User: What surface does this minibinder cover on endoribonuclease YbeY from an Acidobacteriota bacterium?

Target: MRPTAVRRRSAPLEVVLLNQQRRRRIPAGRLRRVIQDAARALRVSGEVALVLTSDAPVRRLNARYRHQDKATDVLSFPGPHGGRFAPGVKKRRSRIHSGDSESREVGLGDIVISLDRAARNAPRFGRTLSQELEILTLHGFLHILGYDHETDDGTMDRLESRLRKRLIGTGARSARERPS

Starting binder: DEEEEFEELLERNSNDPRFQKLAIIRDVEGITSYEEVEELFKSMTYRERALVIARAMGLDASEDDFVDVQQ

The two are predicted to dock like this:
């Protein structure tokens, strides 16, 4: 007997998908579903932006803001309200990190994926482009939630592997082979 | 000077993705303080925020580029 947790139930996670490339077809419904199902499993609500583009724009973002001049397949930008706002902001962070959906029209963060790099990598890992895009989307989503496989004890890798198997169904595949 | 403090904070934390997003917003929208960030976020929809990222990538993005449900 659990109370009806109406206060904890919110609208499904909103996914804003922006397609900024025309070379390849995208499985928009599948990508939206992967994020929404992952959010439900993790009991997270809010908004996520998913930008699908090509190598050159991703390389420019990586060079200008990540201080590296290399192509990568996914970049994640956690929102100030979805993750943690700057550590030096006031002793109270409530105005920016209130957690309420209305005060956070910014959402949880942004995920930027290069279709060109995903298409090159998918066959190297024995999967379709659609499956690769689902994996990258899930990976980026976990990053905007604050998971960081470089500083944890393997928690993100285990969570990601479990969610990939459950939500995408391609079996476990190591995300450690991808920069992010 | 809040503007100078904001720029120093962004530079000091340039490897943190949260601050990288703030730097993107500064470059595209011209914000110079945390108070401007709060006002900007209050006035933006989730779609408008996605366009900020696209503009920073140098893309000519508009409302027509969004993929709605059932595509």
């Amino acid at each position: 007997m659990r109370p009806t947790a109406v206060r904890r139930r919110s609208a499904p996670l909103e996914v804003v998908l922006l397609n900024q490339q025309r070379r390849r077809r995208i499985p928009a419904g599948r990508l939206r579903r992967v994020i929404q199902d992952a959010a439900r499993a993790l009991r997270v609500s809010g908004e996520v932006a998913l930008v699908l583009t090509s190598d050159a724009p991703v390389r420019r973002l990586n060079a200008r803001y990540r201080h590296q001049d290399k192509a990568t397949d996914v970049l994640s930008f956690p929102g100030p309200h979805g993750g943690r706002f700057a550590p030096g902001v006031k002793k109270r962070r409530s105005r920016i990190h209130s957690g309420d959906s209305e005060s956070r029209e910014v959402g949880l963060g942004d995920i930027v994926i290069s279709l060109d790099r995903a298409a090159r990598n998918a066959p190297r890992f024995g999967r379709t482009l659609s499956q690769e895009l689902e994996i990258l989307t899930l990976h980026g989503f976990l990053h905007i939630l604050g998971y960081d496989h470089e500083t944890d004890d393997g928690t993100m890798d285990r969570l990601e592997s479990r969610l990939r198997k459950r939500l995408i169904g391609t079996g476990a595949r190591s995300a450690r082979e991808r920069p992010s | 000077d809040e503007e100078e403090e904001f720029e120093e904070l962004l530079e000091r934390n340039s490897n943190d993705p949260r601050f990288q997003k703030l730097a993107i917003i500064r470059d595209v929208e011209g914000i110079t303080s945390y108070e401007e960030v709060e006002e900007l976020f209050k006035s933006m929809t989730y779609r408008e925020r996605a366009l900020v990222i696209a503009r920073a990538m140098g893309l000519d993005a508009s409302e027509d580029d969004f993929v709605d449900v059932q595509q």

Advisor: It covers the target's strand from Val16 to Asn19, a helical face bearing Pro57, Leu61 and Arg64, the adjoining Tyr65, and a patch around Phe77, Pro80 and Asp110. All structures and effects described here are computed, not measured.

User: Binder Ser62, in a loop, grazes target Leu18. Would S62T strengthen the grip?

Advisor: Yes, predicted binding strengthens, and this design becomes the baseline. Threonine also only grazes Leu18, so the contacts don't explain the gain.

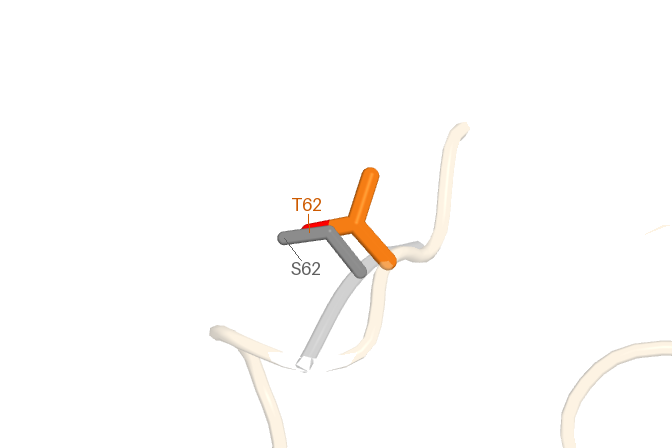
S62T, with no target residue near enough to draw; close-ups show old side chains in gray, new ones in orange and target residues in blue. In every panel, a dashed line is a polar contact in that particular model; the text counts only contacts that most of the models share.

User: Binder Gly58 brushes target Arg60, and binder Phe66 rests on target Val16 and Leu18. Would G58A+F66Y be preferred over the baseline?

Advisor: No, the baseline is predicted to bind far better. The variant has no reliable placement on the target. Alanine may strain the turn after the binder's fourth helix, or tyrosine's hydroxyl may suit the greasy strand poorly.

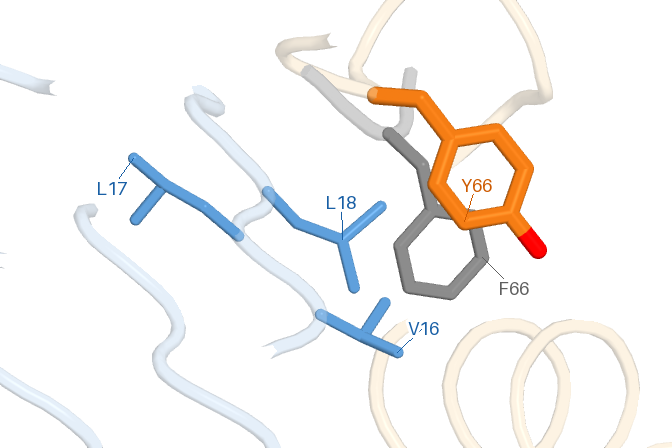
F66Y beside target Val16, Leu17 and Leu18.

User: Binder Asp27 forms a salt bridge with target Arg64 and hydrogen-bonds to target Tyr65. Is D27M better, worse or equivalent?

Advisor: A much worse binder, as modelled. Methionine finds no lasting contact, the binder shifts, and its Gln20 loses target Tyr65 and Arg66. The carboxylate probably anchors this helix through charge and hydrogen bonding, which methionine cannot replace.

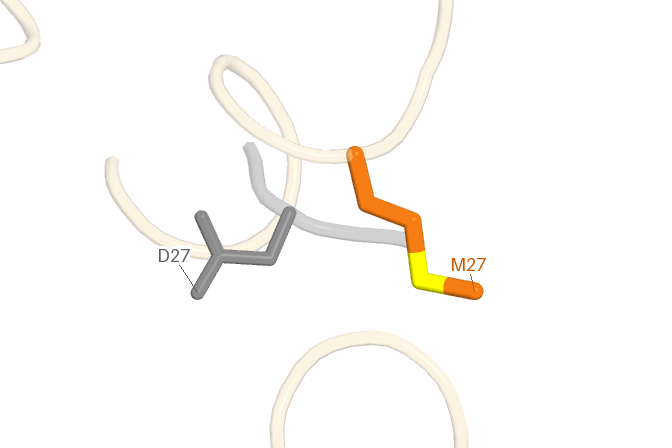
D27M, with the old binder overlaid on the new pose and no target residue near enough to draw.

User: Binder Ala23 sits against target Tyr65, while binder Gln71 has no stable contact. Would switching to A23V+Q71R improve our hit?

Advisor: No, it is a predicted setback. Val23 still meets Tyr65 and Arg71 stays free, but binder Gln20 loses target Tyr65 and binder Ile53 loses target Asp110. Branched valine may fit this helical site poorly, though neither mutation is tested alone.

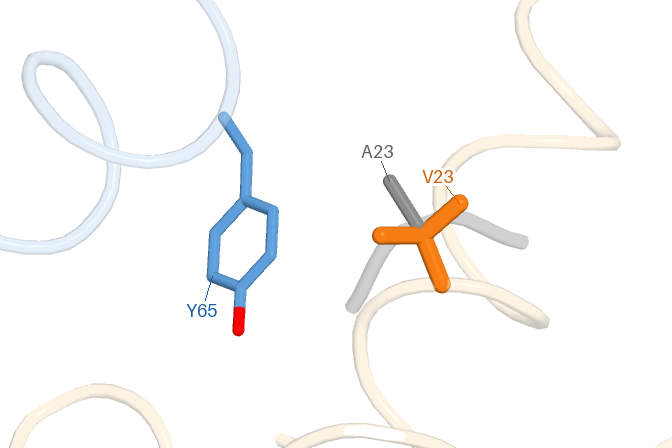
A23V beside target Tyr65.

User: Binder Ile53 lies against target Phe77 and Asp110, and binder Thr62 skims target Leu18. Where does I53T+T62S land relative to the baseline?

Advisor: Far below it in predicted binding. Thr53 loses Phe77 and hardly reaches Asp110, suggesting that a smaller, polar side chain underfills the site. Ser62 still skims Leu18, but it undoes the earlier gain, so both mutations may contribute.

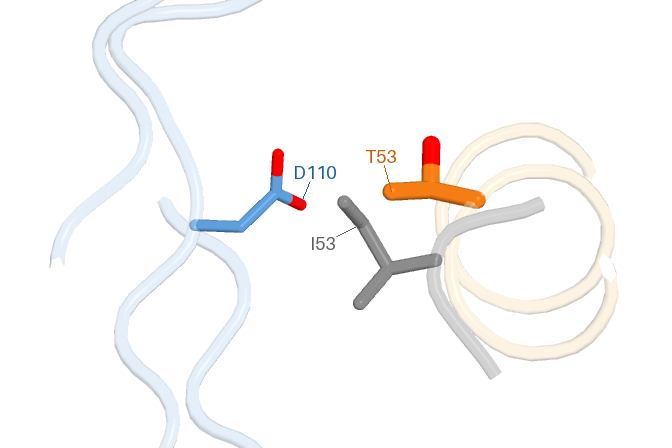
I53T near target Asp110, with the old binder overlaid on the new pose.

User: Binder Pro17 touches target Pro78. Binder Val67 packs against target Leu17 and pairs with its backbone. Would P17L+V67A tighten the hold?

Advisor: No, the predicted grip weakens greatly. Leu17 of the binder reaches target Arg66 and Pro78, but Ala67 loses its contacts, and binder Asp65 loses its backbone bond to target Asn19. Alanine favors extended structure less than valine, which may loosen the pairing, though the proline change could also matter.

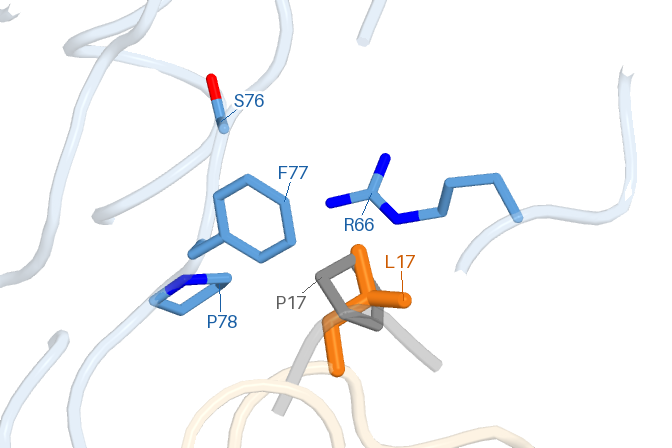
P17L with target Arg66, Ser76, Phe77 and Pro78.

User: Binder Phe41 covers target Gly79 and Pro80, and binder Tyr46 meets target Val16 and Glu47. Would F41N+Y46S be preferred?

Advisor: Yes, it is predicted to bind better and becomes the baseline. Asn41 keeps Pro80, while Ser46 keeps both partners and adds a hydrogen bond to Glu47. A short hydroxyl side chain may suit that acidic neighbor, but the credit belongs to the pair.

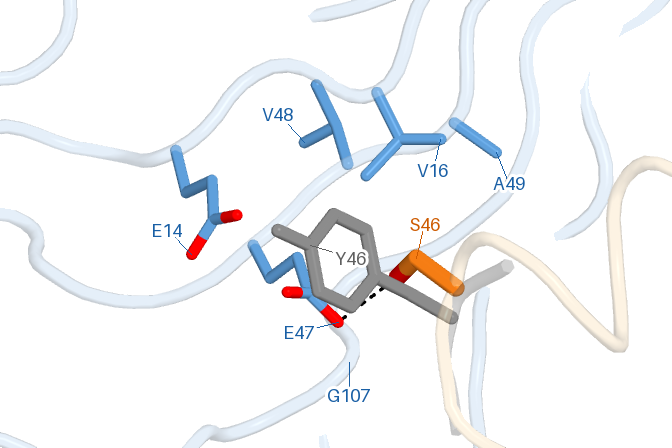
Y46S with nearby target residues, including Val16, Glu47 and Ala49.

User: Binder Ala50 and Ala61 both contact target Leu18. How does A50R+A61G rate: better, worse or equivalent?

Advisor: Much worse, by prediction. Arg50 still touches Leu18, but Gly61 lets go and the binder shifts, with its Val67 now pairing with target Asn19. Arginine may crowd this hydrophobic spot, while glycine may slacken the loop.

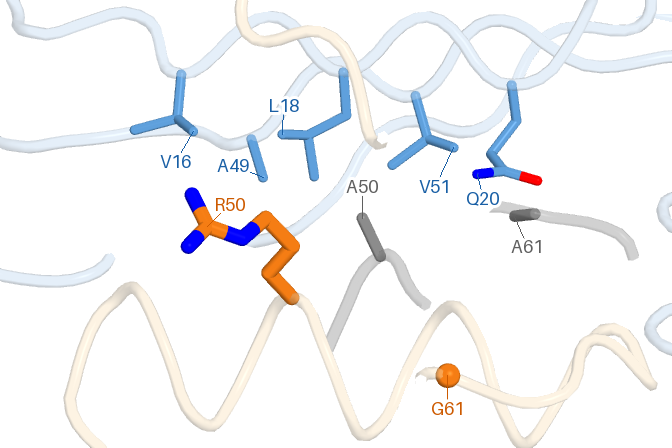
A50R+A61G with target Val16, Leu18, Gln20, Ala49 and Val51.

User: Binder Lys21 touches target Phe77 and forms a salt bridge with target Asp110. Binder Ile24 contacts target Leu61, Tyr65 and Phe77. Would adopting K21M+I24M improve our hit?

Advisor: Yes, it is a predicted improvement and the new baseline. Met21 only brushes its partners, while Met24 keeps all three. Binder Pro17 gains contact with target Phe77, and binder Arg49 hydrogen-bonds to that residue's backbone. Flexible methionines may let the helices settle around this patch, although their separate effects are unknown.

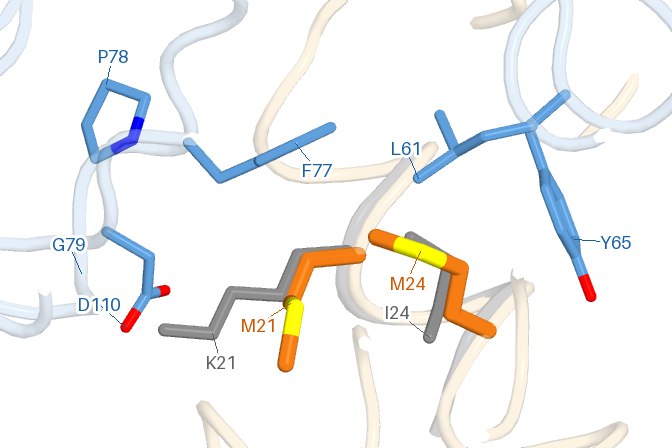
K21M+I24M with nearby target residues, including Leu61, Tyr65, Phe77 and Asp110.

User: Binder Lys42 leans on target Pro80, and binder Arg47 on target Val16. Where does K42Y+R47K land?

Advisor: On par in predicted binding, so the baseline stays. Tyr42 adds target His81 and Lys47 keeps Val16, while binder Ala54 loses target Gln20. The added aromatic contact apparently brings no net benefit.

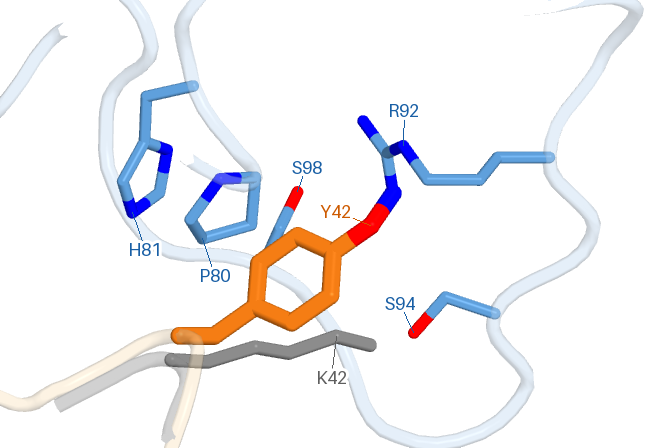
K42Y with nearby target residues, including Pro80 and His81.

User: Binder Ala61 now lightly touches target Leu18 and Gln20. Would A61L strengthen the grip?

Advisor: No, the computed grip weakens. Leucine presses on both, but binder Arg47, Ala50 and Ala54 lose target Val16, Leu18 and Gln20, respectively. Its bulk may prop the fourth helix away from the strand.

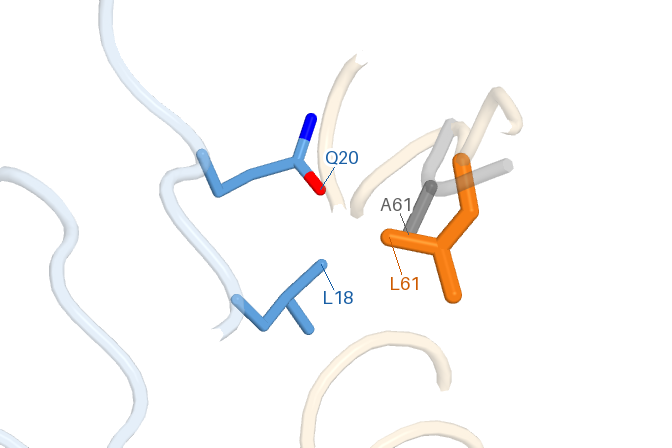
A61L beside target Leu18 and Gln20.

User: Returning to binder Lys42 on target Pro80, would K42A be preferred?

Advisor: No, neither is predicted to bind better. Alanine scarcely reaches Pro80. Together with the tyrosine design, this suggests the position contributes little.

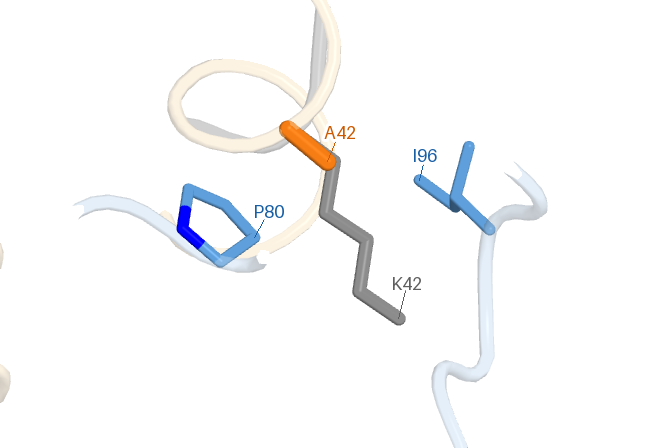
K42A with target Pro80 and Ile96.

User: Binder Ala56 touches target Tyr65, and binder Leu59 touches target Gln20 and Pro57. Is A56I+L59I better, worse or equivalent?

Advisor: Worse, as modelled. Both isoleucines keep those partners, and a few contacts appear elsewhere, but binder Arg47, Ala50 and Ala54 again lose theirs. Added bulk or branching may lift the same helix.

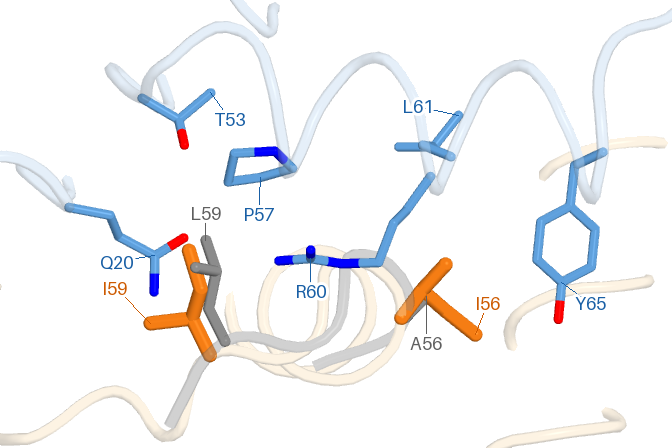
A56I+L59I with nearby target residues, including Gln20, Pro57 and Tyr65.

User: Binder Ala23 meets target Tyr65. Binder Val67 packs against target Leu17, with backbone bonds to it and to target Arg32. Would moving to A23G+V67I improve our hit?

Advisor: No, the predicted change is lateral. Gly23 nearly loses Tyr65, while Ile67 keeps the bonds and adds target Asn19 and Ile26. The effects may cancel, or both may be small.

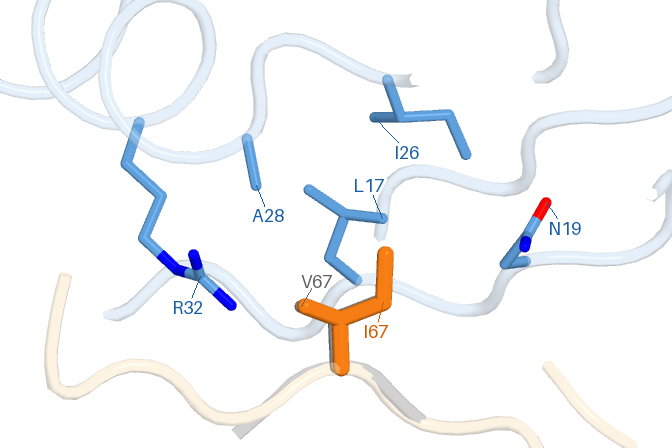
V67I with target Leu17, Asn19, Ile26, Ala28 and Arg32.

User: Binder Asn15 grazes target Arg66 and His67, and binder Asp68 grazes target Arg32. Where does N15D+D68E land?

Advisor: Level with the baseline in predicted binding. Asp15 has no lasting contact, and Glu68 remains marginal. Neither forms a salt bridge, perhaps because both sit at the rim.

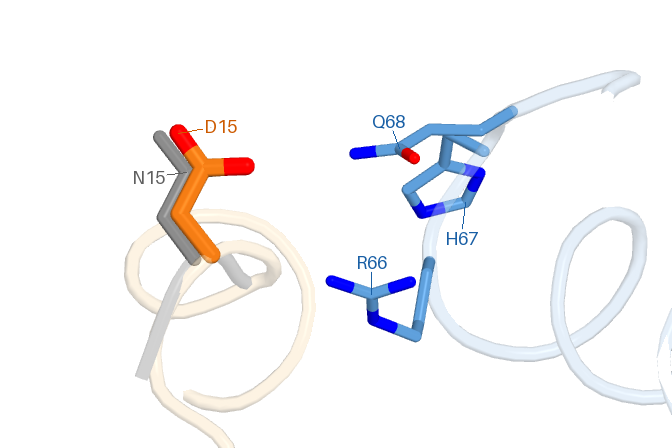
N15D with target Arg66, His67 and Gln68.

User: Which design comes out best overall?

Advisor: The one carrying K21M+I24M+F41N+Y46S+S62T. It is predicted to bind far better than the start, with a confidently modelled interface.

Final binder: DEEEEFEELLERNSNDPRFQMLAMIRDVEGITSYEEVEELNKSMTSRERALVIARAMGLDATEDDFVDVQQ

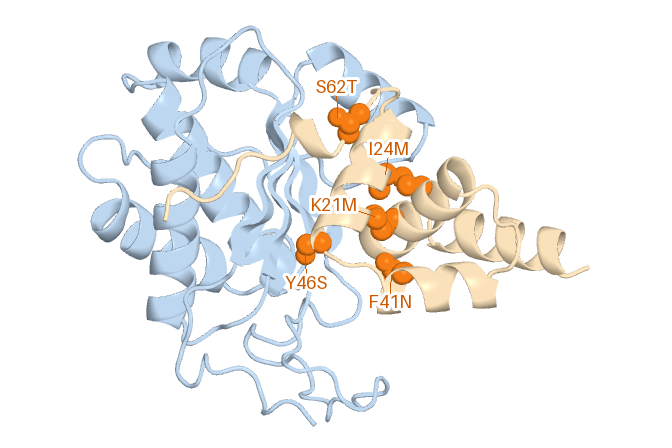
The final complex, with the target pale blue, the binder pale orange and side chains that differ from the start as orange spheres.

User: What does this target want from a binder?

Advisor: The predictions favor an acid at binder position 27, facing target Arg64 and Tyr65, and hydrophobic side chains over target Leu61 and Phe77, supplied by binder Met24, Ile53 and Met57. In the best design, binder Arg49 takes over the salt bridge to target Asp110, and binder Ser46 hydrogen-bonds to target Glu47.

Along the target's strand, they favor backbone pairing through binder positions 65 and 67, with phenylalanine at 66, valine or isoleucine at 67 and threonine at 62. Binder position 42 appears tolerant.

They disfavor removing the acid at binder position 27 or putting leucine at 61. On evidence from paired mutations only, also avoid enlarging binder positions 23, 50, 56 and 58, or shrinking 53, 61 and 67.